Fitting a nanobody to a helical patch on an SCP2 protein

How can a nanobody's loops cover oily side chains when charged ones sit right beside them? That is the problem posed by this SCP2 sterol-binding domain-containing protein from Bacillota, whose largely helical site mixes methionine, valine and leucine with arginines and acids. Every structure and outcome here is a computational prediction, and none comes from an assay.

Target, possibly one domain of the protein: MATAEELREALEDFVFRYREEPRLKVMNRDWDRVLHVAPTDLPEGHFTLRVKDGDVFLEDGAPENPDMVLRATSDLLTDLFFGDISPTEPYMKGDLRIEASEEDTMRLDVITLMIWGE

Starting nanobody: QVQLVESGGGSVQAGGSLRLSCAASGQLSEDQALGWFRQAPGKEREGVAALIPLVNLAYYADSVKGRFTVSLDNAKNTVYLQMNSLKPEDTALYYCAAQDDNDFKLFKPESYDYWGQGTQVTVSA

Backbone model:
Amino acid sequence: MATAEELREALEDFVFRYREEPRLKVMNRDWDRVLHVAPTDLPEGHFTLRVKDGDVFLEDGAPENPDMVLRATSDLLTDLFFGDISPTEPYMKGDLRIEASEEDTMRLDVITLMIWGE
Amino acid sequence: QVQLVESGGGSVQAGGSLRLSCAASGQLSEDQALGWFRQAPGKEREGVAALIPLVNLAYYADSVKGRFTVSLDNAKNTVYLQMNSLKPEDTALYYCAAQDDNDFKLFKPESYDYWGQGTQVTVSA
Repeated sequence: MATAEELREALEDFVFRYREEPRLKVMNRDWDRVLHVAPTDLPEGHFTLRVKDGDVFLEDGAPENPDMVLRATSDLLTDLFFGDISPTEPYMKGDLRIEASEEDTMRLDVITLMIWGE
Repeated sequence: QVQLVESGGGSVQAGGSLRLSCAASGQLSEDQALGWFRQAPGKEREGVAALIPLVNLAYYADSVKGRFTVSLDNAKNTVYLQMNSLKPEDTALYYCAAQDDNDFKLFKPESYDYWGQGTQVTVSA
């Protein structure tokens, strides 16, 4: 089980890598979204990733009105946001649940591929 | 502006194959989404396949998965649709389309900005 600090470090690394790809700012410029990072096994490890003006911001705690929710164990979320594993197999197996519209899920898939080539 | 011209349509027996081409007059951008749509008589235009060139990721309608493949040749500025194991229900007018700003509504015709004239595909039993 990862700690909240370990998950935060993974999310900070994700934000850094996102910002290193300038095409993501262009692609997401009109896509304002609130993403709830929701560990199933870590009550104090909930976070918010806020997409605004093509950029991404990390905030502590669960959002009130998320547009998207990622649900998985703290270990899985930490590994995913460090880019240590591909989301594909956990998603197909049901270990990673994505509560989002079809088009938002497709966009998340593309964002992942642009950062890690997966 | 981009102009799109489809070709490669025709008549084929069920089980056969066709390859559709879509030549673009302007340079296709990696920021675009590229799609193939079809319209059978008396039906609404429906999405068949889509490609996001930026990440070379393709999406397919359930009715064509495993049979159809979409691809892009950047050197020729041409989008292809390879259609294998064709069925009579694949009979339709096929359109190539592009979105200027990919909004990820890949199978919604109203999200596409440029359209070809269409090429007819007829599959006989």

Numbering runs sequentially along each chain, not by an antibody scheme. All swaps are in the binder, and each mutant is built from and compared with the working design, the best so far.

What does F104W do in CDR3? Prediction: the mutant ranks worse. Like Phe104, the tryptophan lies against target Met27, Glu103, Met106, Arg107 and Val110. Nearby contacts shift, however, with binder Leu54 leaving target Met114 for Val26 and Met27. The larger ring may fit only by displacing its neighbours.

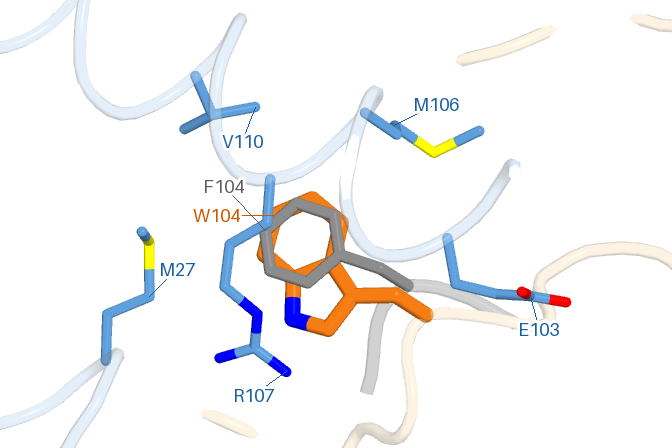
F104W beside target Met27, Glu103, Met106, Arg107 and Val110, with the old side chain gray, the new one orange and target residues blue. Each close-up shows one of several predicted models, with close polar atoms joined by dashes; the text follows the consensus of the predictions, so the two can differ.

How does V55F fare in CDR2? Prediction: it is severely damaging. Val55 nestles against target Val110 and Leu113, whereas the mutant cannot be placed reliably on the target. Both side chains are nonpolar, so bulk is the likely difficulty.

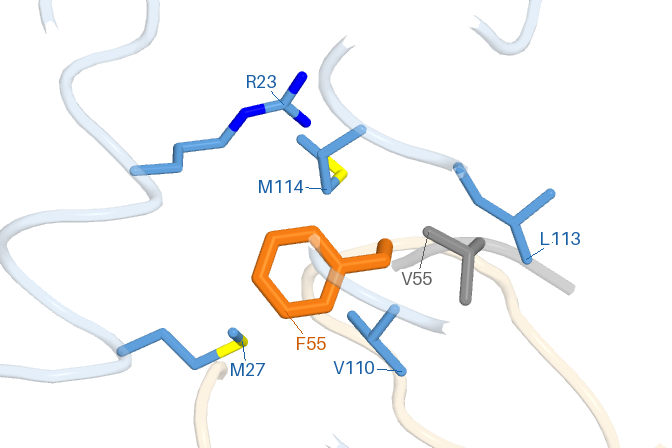
V55F near target Val110, Leu113 and Met114.

What follows from L54R+V55I+Y59M, all in CDR2? Prediction: the mutant ranks far worse, and no dependable complex emerges. Binder Leu54 originally touches target Arg23 and Met114, Val55 touches Val110 and Leu113, and Tyr59 covers Met106. Added charge, extra bulk or the missing ring could each be responsible.

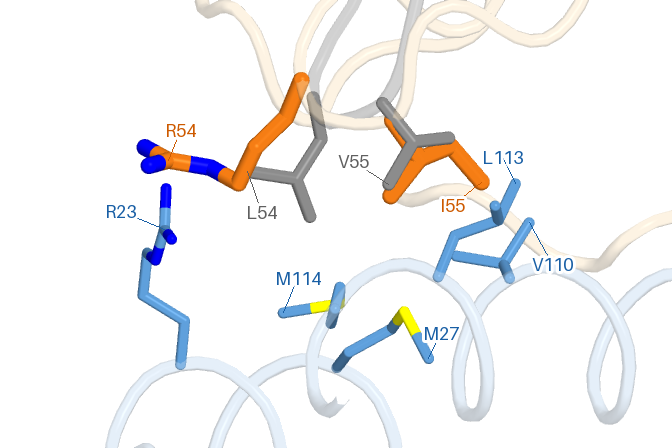
L54R and V55I near target Arg23, Val110, Leu113 and Met114, with the mutant laid onto the earlier design's pose.

What is the effect of D103T in CDR3? Prediction: it is harmless, leaving the ranking about level. Binder Asp103 only grazes target Glu103 and Arg107, and threonine only grazes Arg107. The acid apparently contributes little. The starting nanobody remains the working design.

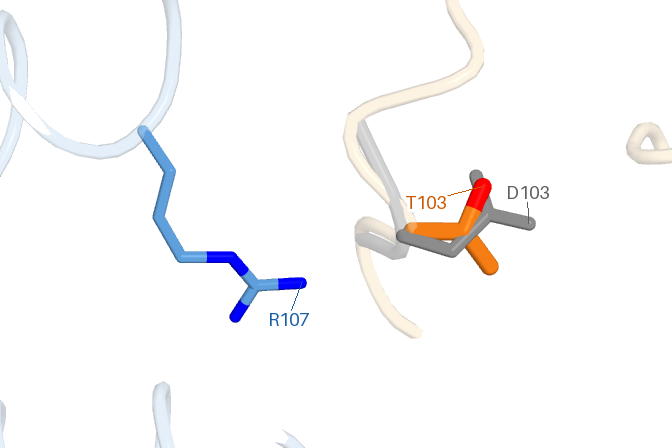
D103T beside target Arg107.

How does Y59E+F104E, spanning CDR2 and CDR3, compare? Prediction: the modelled interaction gets much weaker. Binder Tyr59 and Phe104 both cover target Met106, with Phe104 also reaching Met27 and Val110. With two acids in their place, no credible arrangement is found, plausibly because carboxylates are costly to bury against nonpolar surface.

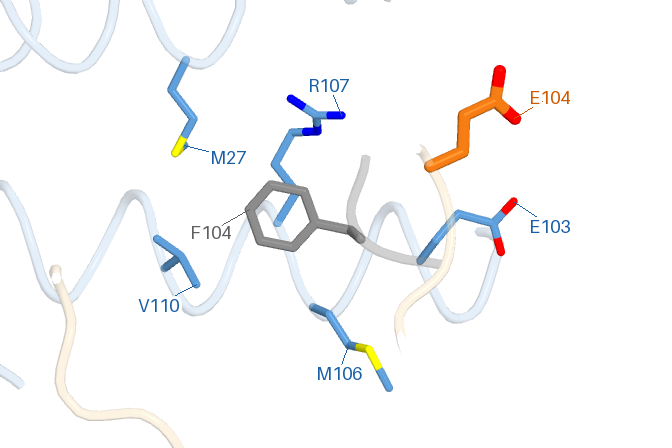
F104E near target Met27, Met106 and Val110, with the mutant laid onto the earlier design's pose.

What happens with L57R in CDR2? Prediction: the swap is advantageous. Leu57 rests against target Leu113, and arginine keeps that contact while adding a salt bridge to target Asp109. A hydrocarbon stem with a charged tip seems well suited to this border between oily and acidic surface. The mutant becomes the working design.

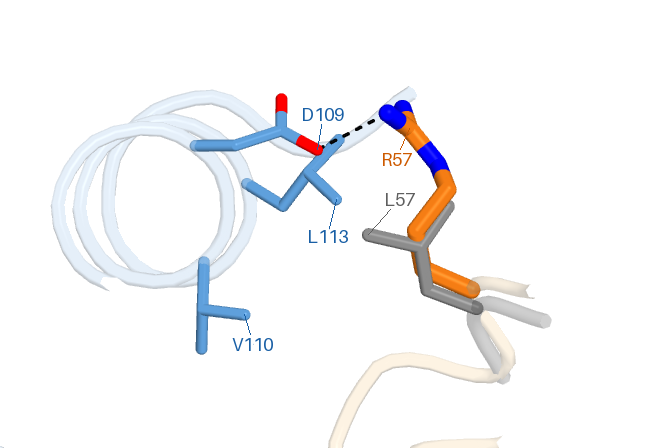
L57R with target Asp109, Val110 and Leu113.

Where does F104S, in CDR3, rank? Prediction: far worse. The binder's ring spans target Met27, Met106 and Val110 and touches Glu103 and Arg107, but with serine the binding geometry becomes uncertain. A small polar side chain presumably leaves this central surface uncovered.

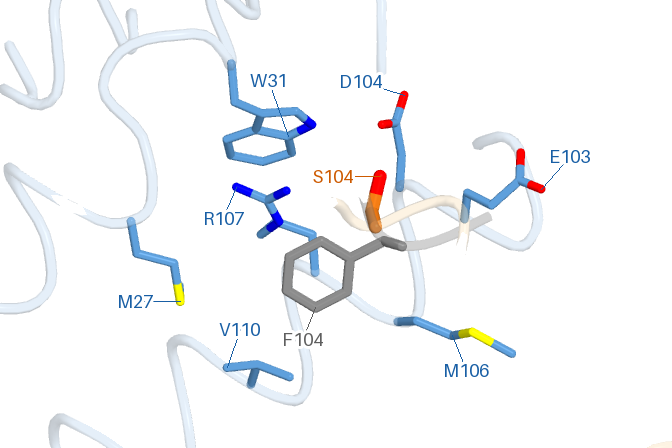
F104S near target Met27, Met106, Arg107 and Val110.

What comes of L54Q+Y59R+F107L, across CDR2 and CDR3? Prediction: the mutant underperforms in silico. Binder Gln54 merely brushes target Arg23 and Met114, where leucine sat snugly. Arg59 stays on target Met106 but trades the hydrogen bond that Tyr59 now makes to Asp109 for a salt bridge to Glu102. Binder Leu107 loses phenylalanine's contact with Met106, although binder Ile52 gains one. Together, the losses seem to outweigh the gains.

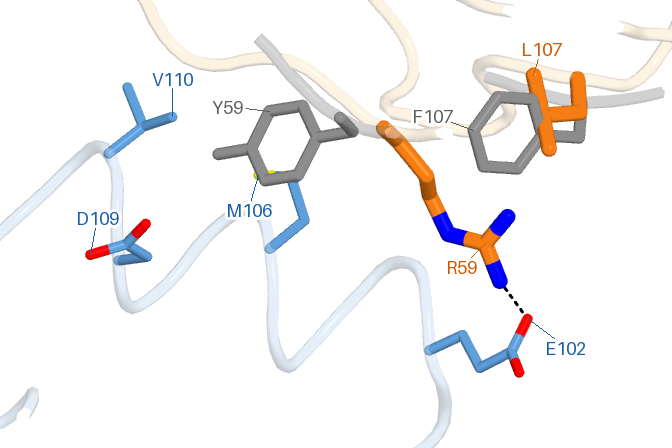
Y59R and F107L with target Glu102, Met106, Asp109 and Val110.

What does L54K+Y59F do to CDR2? Prediction: the pair is tolerated, ranking about the same, and is not kept. Binder Phe59 still covers target Met106 without the hydrogen bond to Asp109, suggesting that the ring matters more than the hydroxyl. Lys54 leaves target Met114 and stays against Arg23 despite their like charges. A new salt bridge from binder Asp31 to Arg23 may compensate.

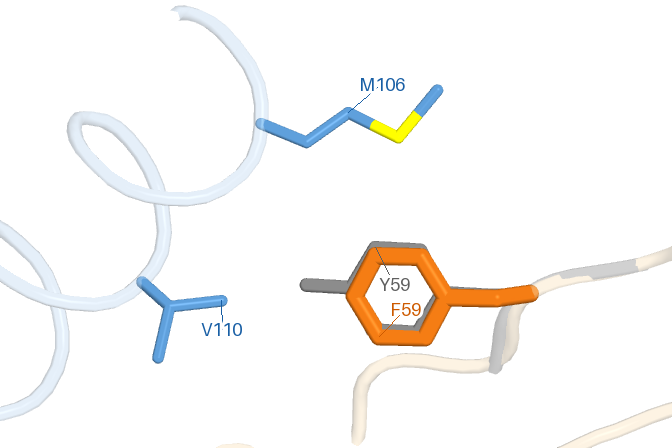
Y59F with target Met106 and Val110, the old binder laid onto the new pose.

How does R57K+S111A, in CDR2 and CDR3, perform? Prediction: the ranking hardly moves, so the working design stands. Binder Lys57 reproduces arginine's salt bridge to target Asp109 and its contact with Leu113, so either long cation appears to serve. Neither serine nor alanine at binder position 111 engages the target consistently.

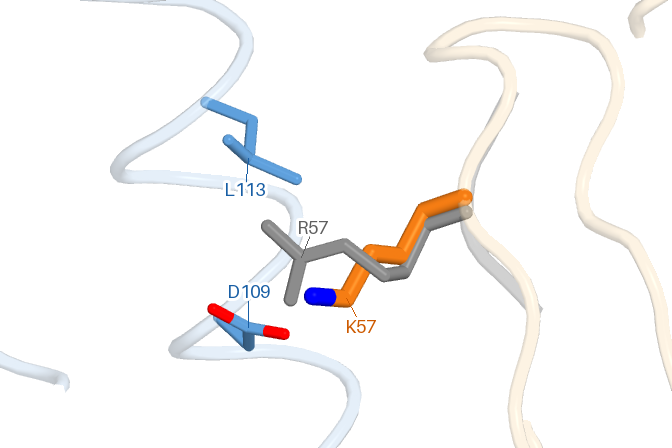
R57K with target Asp109 and Leu113.

What about D101E+N102V in CDR3? Prediction: the modelled interaction gets stronger, and both swaps enter the working design. Binder Asp101 paired with target Arg29 at the start but no longer does so reliably, and the longer Glu101 makes that salt bridge again. Val102 gives up asparagine's faint contact with target Arg107. The added reach is a plausible explanation, though neither swap is tried alone.

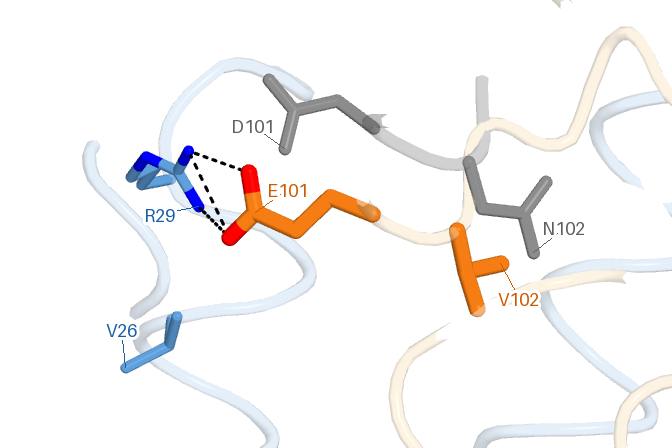
D101E and N102V near target Val26 and Arg29.

How does F104L+F107L fare in CDR3? Prediction: it is harmful. Binder Leu104 still touches target Met27, Arg107 and Val110 and gains a backbone hydrogen bond with Met27, yet neither leucine reaches Met106 as the phenylalanines do. Binder Val55 also slips off target Val110, and Asp31 replaces Glu30 as the partner of target Arg23. Poorer coverage of Met106 may account for the decline.

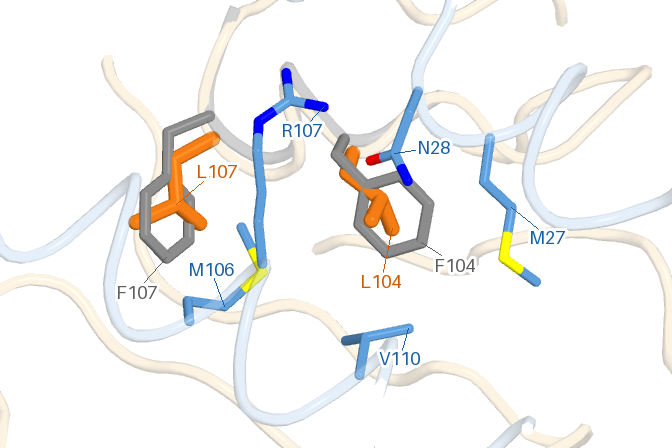
F104L and F107L near target Met27, Met106, Arg107 and Val110, the old binder laid onto the new pose.

What results from E30K+K105L+F107I, in CDR1 and CDR3? Prediction: the combination is very damaging, yielding no trustworthy complex. In the working design, Glu30 pairs with target Arg23, Lys105 lies along target Glu103 and Phe107 touches target Met106. Reversing the charge that faces Arg23 is one suspect, but the three effects cannot be separated.

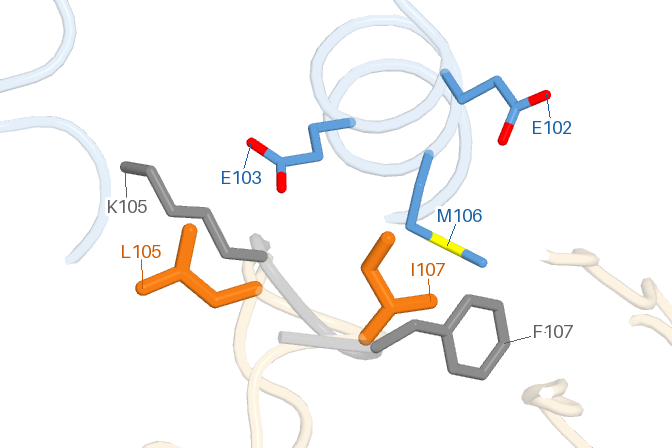
K105L and F107I near target Glu102, Glu103 and Met106.

What is the effect of Y59V in CDR2? Prediction: the mutant ranks far worse, and its placement is unresolved. Tyr59 covers target Met106 and hydrogen-bonds to Asp109. Since the mutant containing Phe59 manages without that bond, valine probably lacks the reach and breadth to cover the methionine.

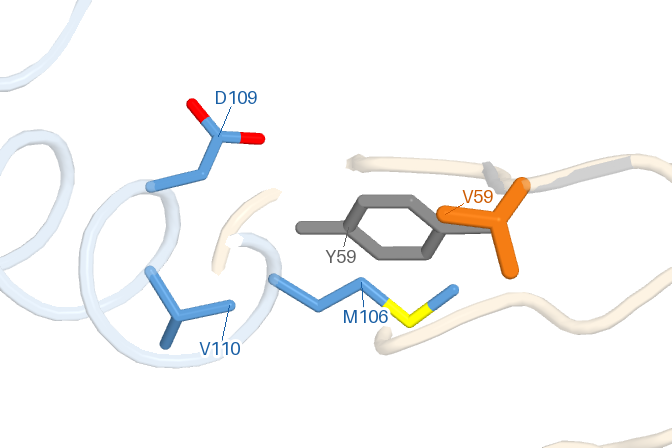
Y59V near target Met106, Asp109 and Val110, with the mutant laid onto the earlier design's pose.

What does K108E do in CDR3? Prediction: it is tolerated, with no clear gain, and is not kept. Binder Lys108 only skims target Glu103, and glutamate makes no lasting contact. Binder Phe107 leaves target Met106 and binder Asp103 nears the like-charged target Glu103, apparently at little cost.

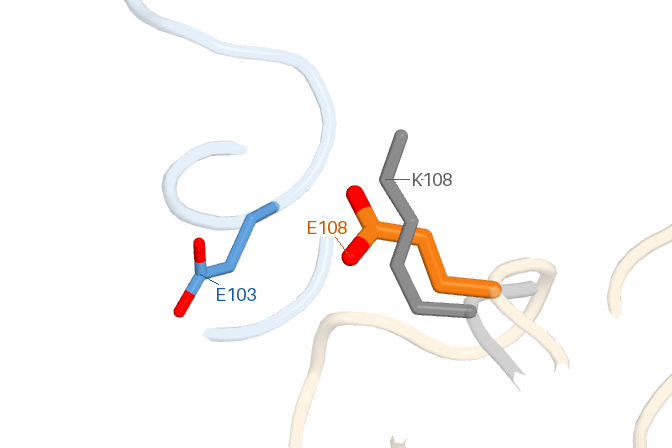
K108E near target Glu103.

How does P53V+L54I+K108E, across CDR2 and CDR3, compare? Prediction: it outperforms the working design in silico and replaces it. Binder Ile54 touches target Arg23 and Met114, whereas Leu54 by now touches only Met114. Position 53 stays clear of the target before and after. Glu108 sits near the like-charged target Glu103, and binder Phe107 again leaves Met106. Because K108E alone is neutral, the gain probably involves the CDR2 swaps, through closer packing or a changed loop shape.

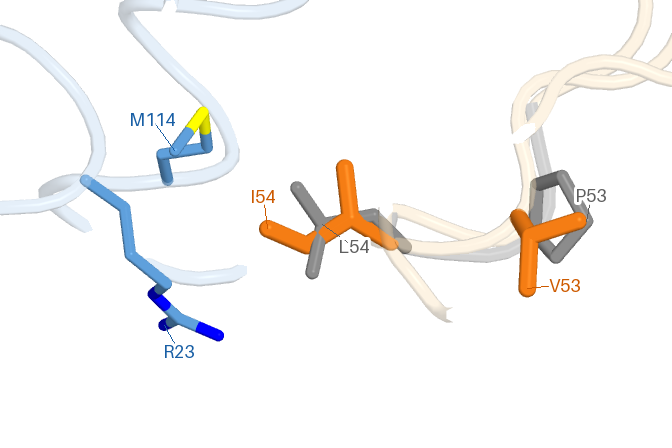
P53V and L54I with target Arg23 and Met114.

The best design overall carries P53V+L54I+L57R+D101E+N102V+K108E. It ranks far better than the start, and its interface is predicted with confidence, although the Glu101 salt bridge is not among its final contacts.

Final nanobody: QVQLVESGGGSVQAGGSLRLSCAASGQLSEDQALGWFRQAPGKEREGVAALIVIVNRAYYADSVKGRFTVSLDNAKNTVYLQMNSLKPEDTALYYCAAQDEVDFKLFEPESYDYWGQGTQVTVSA

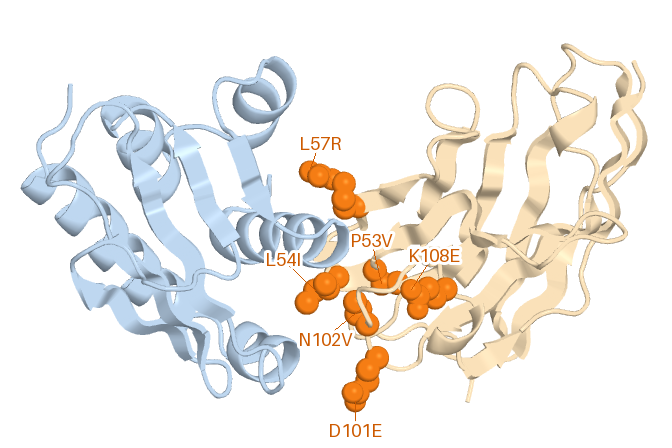
The whole final complex, with the target pale blue, the binder pale orange and side chains that differ from the start as orange spheres.

For this target, the predictions favor a close-fitting nonpolar centre bordered by complementary charges. Binder position 104 does best as phenylalanine, spanning target Met27, Met106 and Val110. Position 59 favors an aromatic ring over target Met106, which binder Leu106 also touches. Compact Val55 suits target Val110 and Leu113. The best design has isoleucine at 54, against target Arg23 and Met114, though lysine is tolerated there alongside Y59F.

At the border, the predictions favor a long cation at binder position 57, crossing target Leu113 to Asp109. Binder Glu30 pairs with target Arg23 in the best design, and glutamate at 101 may help by reaching Arg29. Binder positions 103, 108 and 111 tolerate the swaps tried. The changes to avoid are a bulky ring at 55, a larger ring or small polar residue at 104, a short side chain at 59, and acids replacing the rings at 59 and 104 together.